The binder covered a surface where strands of the target ran beside a helix and its adjoining loop, presenting aromatic and aliphatic side chains bordered by charged ones. The target was an insulinase family protein from a Candidatus Lokiarchaeota archaeon, possibly a single domain of it. Every structure and binding outcome here was predicted by a computational model, not measured.

Target sequence: MPEGLLLLHFNNRSGIEILDKHPKEIASRISKKTLLQVYNMHQYSRQEGTAWLNLESINFISYYSGPSSNYFVVLILNILEDPEDFEKEIEVIAQKVLNNLDSGQENGYLPIAALRELELA

The starting design, a 94-residue minibinder: DEVLFPVSKDEDKEEIKEILYNIVLRFLEENDPENEEERQESAKILTKDLFDIFEEPEGDSRQRVGIPEPKDTLIITIELIDGKYYITERRVKN

Structure prediction before any mutation:
């Protein structure tokens, strides 16, 4: 089971930042280095897409919305999980998170914790 | 398309960087074949970033990265097994 879900955003002025997280405790495990790694993994193509790192210190898969909006939806995985197994899931989760973000502009933003009903395989 | 490069632990970081550069360059050639000069400079930059991502192992280890491109995902695996490095690449169509 994945350890957490993050919604990140890149701003030219402030850099990469956490907009939302689930569970709330996941942030204590995520270093600024990890946030930069997520950002950097998507700079090779600078397009919408999925990237991942399976290292000894960190294991994640990340979906990037593209340079027009600069959102990242990241699953933090436990060390035994394979990022490749989550490539379809991250796209589904990211689509729902980002659609919720757009729709919530008028009616209030729903936190990604409310979207956890999405199965994390 | 899995490629194994046996590199000794004492063969230093420059040989690993050269192997990564060749992997990245071939990947870029297949995904953007029209701009050779830009491609070589991009490969140098990407190789440096990629090399800096991988962690220095303290013993046997396996590290992997998935890099998105419009056509393929490039997967690079670096393993240290019994004091020897093995570098493999795999491409998965999007």
């Amino acid at each position: 089971m994945p350890e957490g879900l993050l919604l990140l955003h890149f701003n030219n002025r402030s850099g990469i930042e956490i907009l939302d997280k689930h569970p709330k405790e996941i942030a204590s495990r995520i270093s600024k280095k990890t946030l930069l790694q997520v950002y950097n993994m998507h700079q090779y193509s600078r397009q919408e897409g999925t990237a991942w790192l399976n290292l000894e210190s960190i294991n994640f898969i990340s979906y990037y919305s593209g340079p027009s909006s600069n959102y990242f939806v990241v699953l933090i995985l436990n060390i035994l999980e394979d990022p490749e197994d989550f490539e379809k899931e991250i796209e589904v989760i990211a689509q729902k998170v980002l659609n919720n973000l757009d729709s919530g502009q008028e009616n209030g933003y729903l936190p990604i914790a409310a979207l956890r009903e999405l199965e994390l395989a | 398309d899995e490629v194994l490069f046996p590199v000794s632990k004492d063969e230093d970081k420059e040989e690993i960087k050269e192997i990564l550069y060749n992997i990245v360059l071939r990947f870029l050639e297949e995904n953007d074949p029209e701009n050779e000069e830009e491609r070589q400079e991009s490969a140098k930059i990407l190789t440096k970033d990629l090399f800096d991502i991988f962690e220095e192992p303290e013993g046997d280890s396996r590290q992997r990265v998935g890099i998105p491109e419009p056509k393929d995902t490039l997967i690079i695996t670096i393993e240290l097994i019994d004091g020897k490095y093995y570098i493999t690449e795999r491409r998965v169509k999007n």

The binder's second strand paired with the target's backbone at Trp52 and Asn54, while its second helix lay against the target's Tyr44 and Leu53. Each step made substitutions in the template, meaning the best design up to that point.

## Step 1: L50M+F54L

With L50M+F54L, the design was about as likely to bind as before, by the model. The binder's Leu50 and Phe54 had only grazed the target's Tyr44 and Leu55, and neither replacement held a steady contact. The pose shifted, bringing binder Ser42 and Ile45 against Tyr44 while binder Asp49 lost its packing there. Gains and losses apparently balanced, and the template was kept.

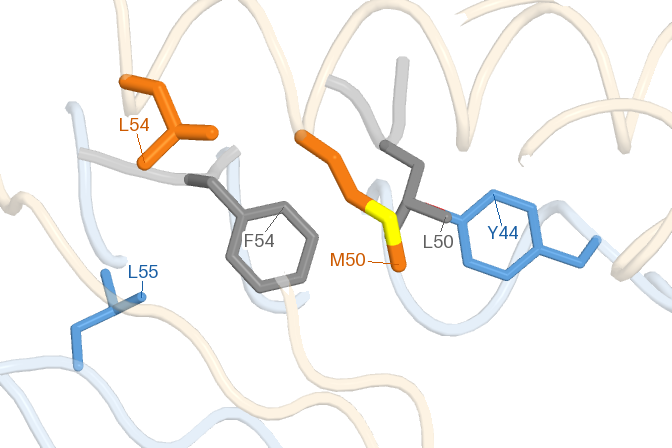
L50M+F54L beside target Tyr44 and Leu55, with old side chains in gray, new ones in orange and target residues in blue. These views use one predicted model apiece and draw its polar contacts as dashes; only those that persist from model to model count as bonds in the text.

## Step 2: R64L+G66F

R64L+G66F gave a far poorer predicted binder, with no reliable placement on the target. Binder Arg64 had rested against the target's Trp52, paired its backbone with Asn54 and formed salt bridges to Asp82 and Glu84. Binder Gly66 had paired with the backbone of Trp52. Leucine could not supply the charge, and phenylalanine added a hydrophobic ring to the paired strand, so either might have been responsible.

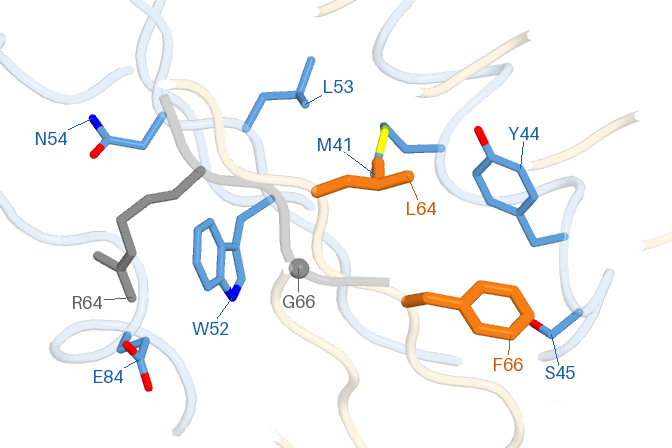
R64L+G66F laid onto the template's pose, with target Met41, Tyr44, Ser45, Trp52, Leu53, Asn54 and Glu84.

## Step 3: L50D+R62K

The modelled interface deteriorated sharply with L50D+R62K. The binder's Leu50 and Arg62 had made only glancing contact with the target's Tyr44 and Asn54, which hardly explained why the variant could not be placed with confidence. A charge in place of leucine may have disturbed the binder's own helix packing.

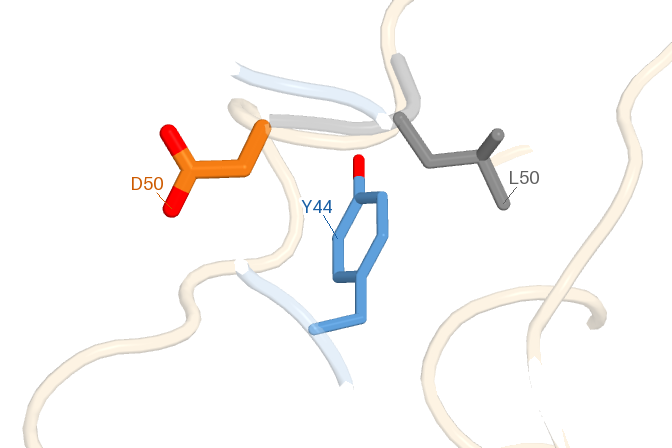
L50D superimposed on the template's pose, near target Tyr44.

## Step 4: L46Y+D49T

L46Y+D49T left predicted binding essentially unchanged. Binder Tyr46 leaned on the target's Tyr44 as leucine had, while Thr49 contacted the target's Asn40 instead of Tyr44. This face of the helix seemed to tolerate some variation in size and charge, but neither substitution was carried forward.

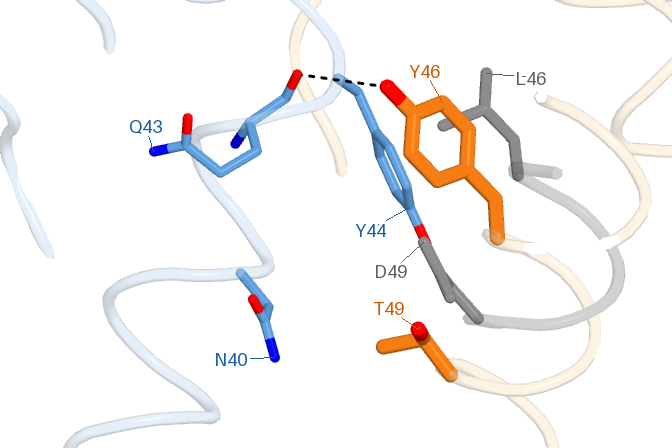
L46Y+D49T with target Asn40, Gln43 and Tyr44.

## Step 5: R64W+P68Y

After R64W+P68Y, the design was much less likely to bind, by the model, and its position was uncertain. Tryptophan offered a broad ring but no counterpart to the salt bridges of binder Arg64. Binder Pro68 had fitted against the target's Thr50 and Ala51, where tyrosine may have been too bulky. The two effects could not be separated.

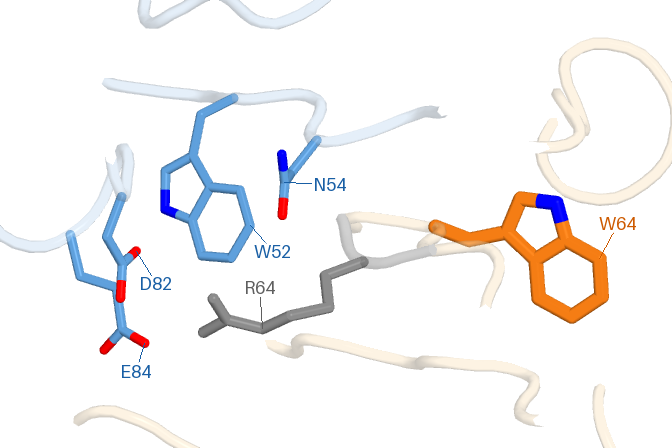
R64W laid onto the template's pose, among target Trp52, Asn54, Asp82 and Glu84.

## Step 6: D60K+G66V

D60K+G66V produced a much poorer predicted binder that lacked a dependable pose. Binder Asp60 had only brushed the target's Glu56, and lysine there would ordinarily suit an acidic neighbour. Suspicion therefore fell more on binder Val66, a branched, nonpolar residue at the point of backbone pairing with the target's Trp52.

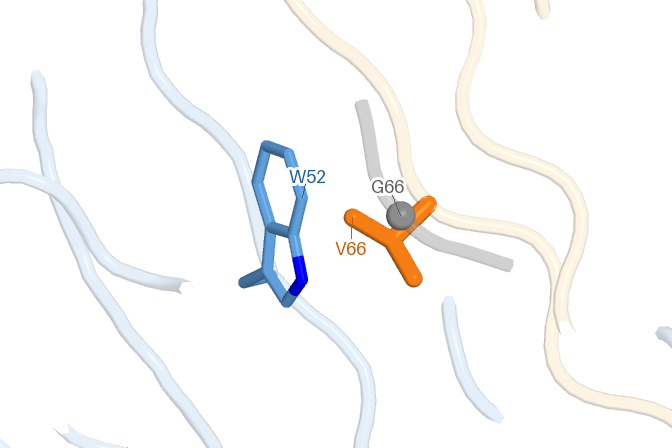
G66V superimposed on the template's pose, beside target Trp52.

## Step 7: E55M+G66L

With E55M+G66L, the modelled interface deteriorated greatly, and no trustworthy arrangement emerged. Binder Glu55 had lain against the target's Leu55 and hydrogen-bonded to the loop at Glu56 and Ser57. Methionine removed a like charge near that loop, but also the carboxylate suited to those bonds. Leucine put another nonpolar group at binder position 66, and either change could have done the damage.

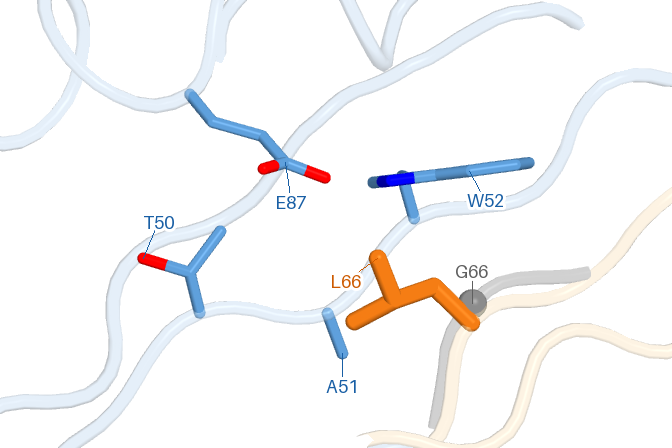
G66L with target Thr50, Ala51, Trp52 and Glu87.

## Step 8: E55M+R64H

The model made binding far less likely for E55M+R64H and could not settle on a pose. Histidine, shorter than arginine and mostly uncharged, was probably ill suited to bridging the target's Asp82 and Glu84. The polar side chain of binder Glu55 was removed too, so the cause remained ambiguous.

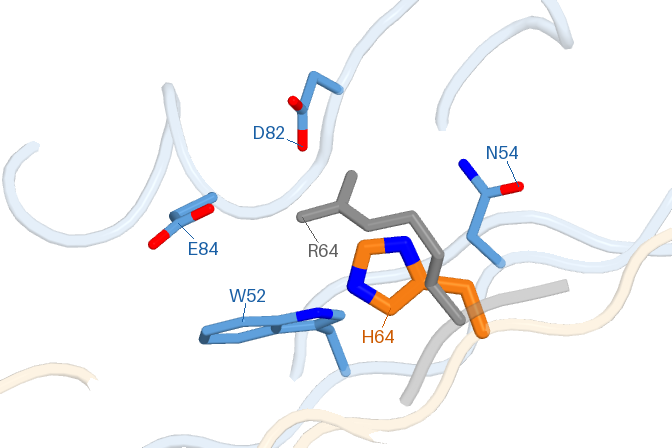
R64H with target Trp52, Asn54, Asp82 and Glu84.

## Step 9: L50V+R64Y

L50V+R64Y was a far poorer predicted binder, without a credible docked position. Binder Leu50 had contributed little direct contact, whereas Arg64 had engaged both the target's Trp52 and its acidic pair. Losing that charge was the simpler explanation, although valine might also have weakened the binder's helix. The starting design remained the template.

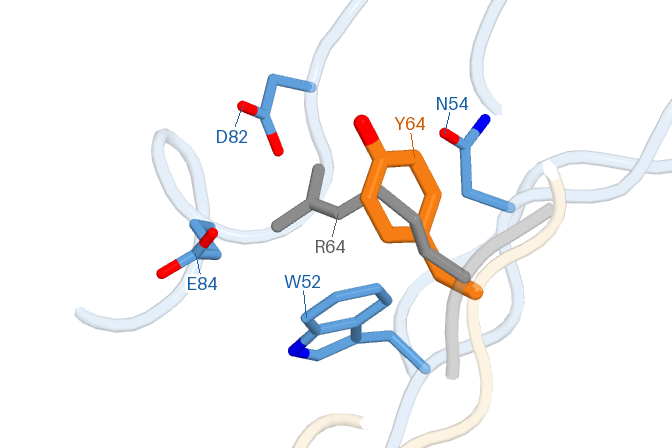
R64Y laid onto the template's pose, with target Trp52, Asn54, Asp82 and Glu84.

## Step 10: S42D+G66Q

The modelled interface improved with S42D+G66Q, and this design became the template. Binder Ser42 had held no steady contact, but Asp42 lay against the target's Tyr44 and formed a salt bridge with Arg46. Binder Gln66 kept the backbone pairing with the target's Trp52, added packing and a hydrogen bond to that residue, and bonded to the backbone of Thr50.

Position 66 evidently had room for a side chain, and glutamine's flexible, polar character may explain why it fitted where phenylalanine, valine and leucine seemed not to. Elsewhere, binder Arg39 and Asp49 gained hydrogen bonds to the target's Tyr44, while some packing was lost, including that of binder Val65 on target Met41. Neither substitution could be credited alone.

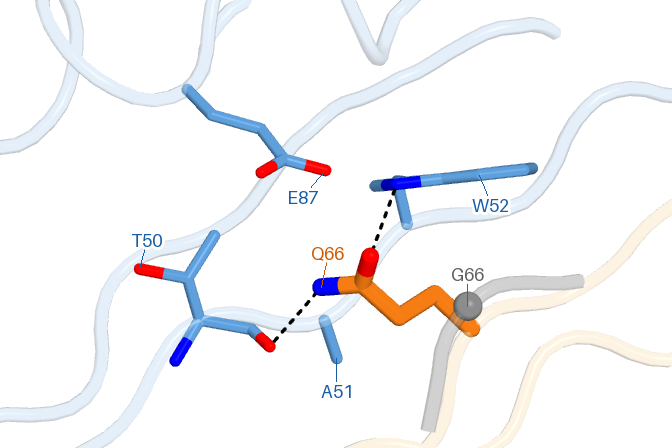
G66Q among target Thr50, Ala51, Trp52 and Glu87.

## Step 11: L4I+E69P

L4I+E69P made the design less likely to bind, by the model. Binder position 4 had no steady target contact with either residue. Binder Glu69 had rested on the target's Ser45 and hydrogen-bonded to its backbone, whereas Pro69 only skimmed Ser45 and Gln47. Binder Arg39 and Asp42 also lost contacts with the target's Tyr44. These losses plausibly outweighed the gains around target Leu55 to Ser57.

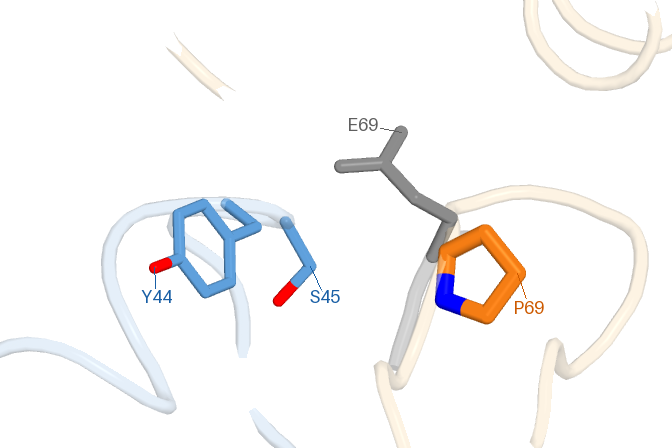
E69P beside target Tyr44 and Ser45.

## Step 12: I45G+V65A

I45G+V65A yielded a better predicted binder, and both substitutions joined the template. Binder Ile45 had pressed against the target's Tyr44, and Gly45 instead made a backbone hydrogen bond to it. Binder Val65 had packed against the target's Leu53, while Ala65 only lightly touched Met41, Trp52 and Leu53. Binder Ile67 also lost its packing on Met41. Smaller side chains may have let the partners seat more comfortably, but the contacts did not fully explain the gain or assign it to one change.

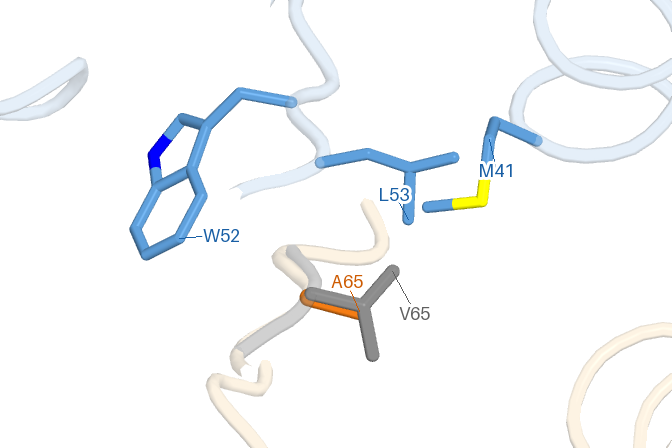
V65A with target Met41, Trp52 and Leu53.

## Step 13: K48I+E56Q

Under K48I+E56Q, the modelled interface deteriorated severely. Neither binder position contacted the target steadily before or after, yet binder Gln66 lost a hydrogen bond to the target's Trp52, and Pro68 lost its packing on target Thr50. These changes scarcely accounted for so large a decline, which suggested an indirect effect through the binder's own structure.

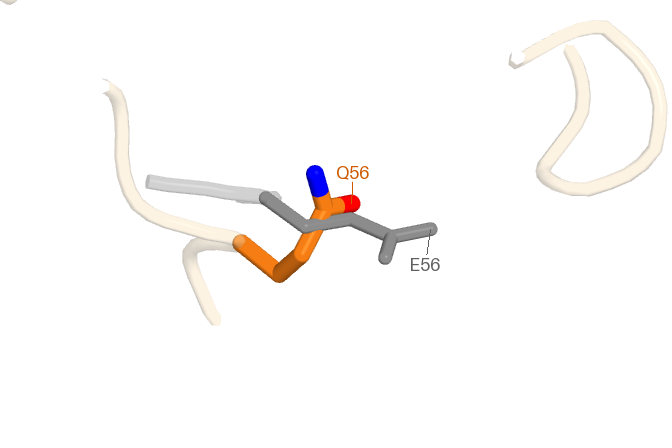
The binder's E56Q substitution, with no target residue near enough to be drawn.

## Step 14: K48I+R64E

A far poorer predicted binder resulted from K48I+R64E, and its placement was unreliable. Glutamate put a negative charge where binder Arg64 had met the target's Asp82 and Glu84, probably turning attraction into repulsion. K48I had also been part of the preceding decline and might have contributed.

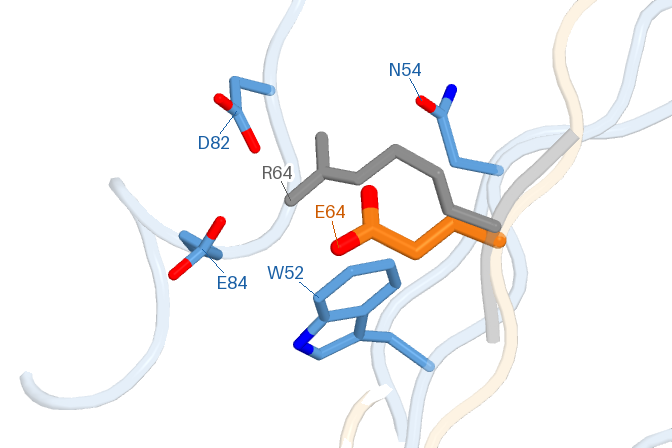
R64E superimposed on the template's pose, with target Trp52, Asn54, Asp82 and Glu84.

## Step 15: R64E+I67L

R64E+I67L left the design much less likely to bind, by the model, with no well-defined complex. Binder Ile67 had only a marginal contact with the target's Met41, and leucine was a conservative replacement. The charge reversal at binder position 64 was the likelier cause.

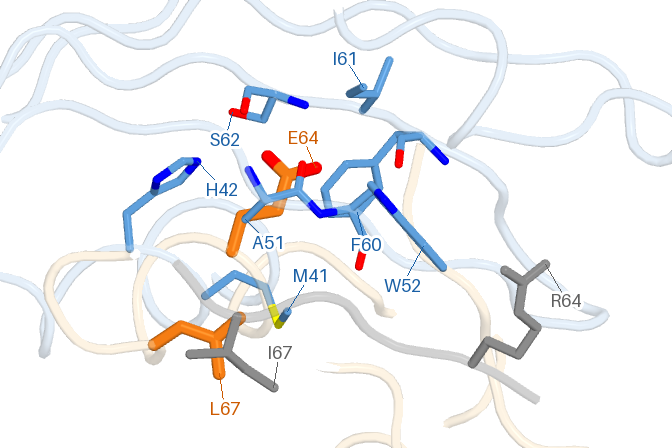
R64E+I67L laid onto the template's pose, with target Met41, His42, Ala51, Trp52, Phe60, Ile61 and Ser62.

## Step 16: E55D+R64G

The modelled interface deteriorated steeply with E55D+R64G, leaving the pose in doubt. Aspartate kept the charge of binder Glu55 but shortened its reach toward the target's Leu55 and Ser57. Glycine removed the whole side chain of binder Arg64, and with it the means of engaging target Trp52, Asp82 and Glu84. It may also have loosened the strand.

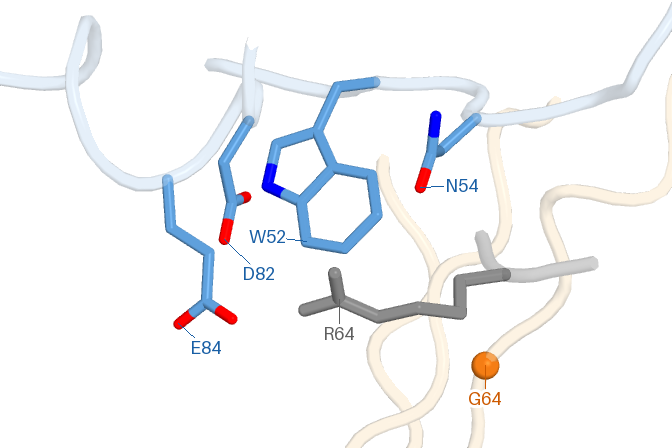
R64G superimposed on the template's pose, with target Trp52, Asn54, Asp82 and Glu84.

## The resulting design

The best design came from step 12 and carried S42D+I45G+V65A+G66Q. It was a far better predicted binder than the starting design, and its interface was modelled with confidence.

Final sequence: DEVLFPVSKDEDKEEIKEILYNIVLRFLEENDPENEEERQEDAKGLTKDLFDIFEEPEGDSRQRAQIPEPKDTLIITIELIDGKYYITERRVKN

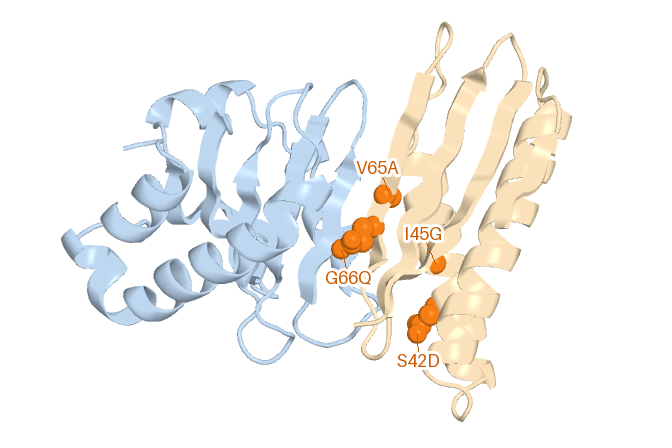
The whole final complex, with the target in pale blue, the binder in pale orange and the side chains that differ from the start as orange spheres.

## What the target favored

The predictions favored a binder strand paired with the target's Trp52 and Asn54. On that strand, Arg64 supplied a long, positive side chain that could lie against Trp52 and reach target Asp82 and Glu84, supported by binder Arg90. Binder Gln66 added hydrogen bonds and packing, and the compact Pro68 covered target Thr50 and Ala51.

Around the target's Tyr44, the model favored a helix bearing a hydrophobic residue at 46, a hydrogen-bonding Asp49 and an acidic Asp42 facing target Arg46, although Tyr46 with Thr49 was tolerated. Small residues at binder positions 45 and 65 were preferred as a pair. At the margins, binder Glu55 and Glu69 contacted the target's loops.

The predictions argued most consistently against replacing binder Arg64 or putting a hydrophobic side chain at 66. They also disfavored designs with aspartate at 50, proline at 69, a replacement for Glu55, or K48I+E56Q away from the interface. Since every substitution came with a partner, these preferences were firmest where the same pattern recurred.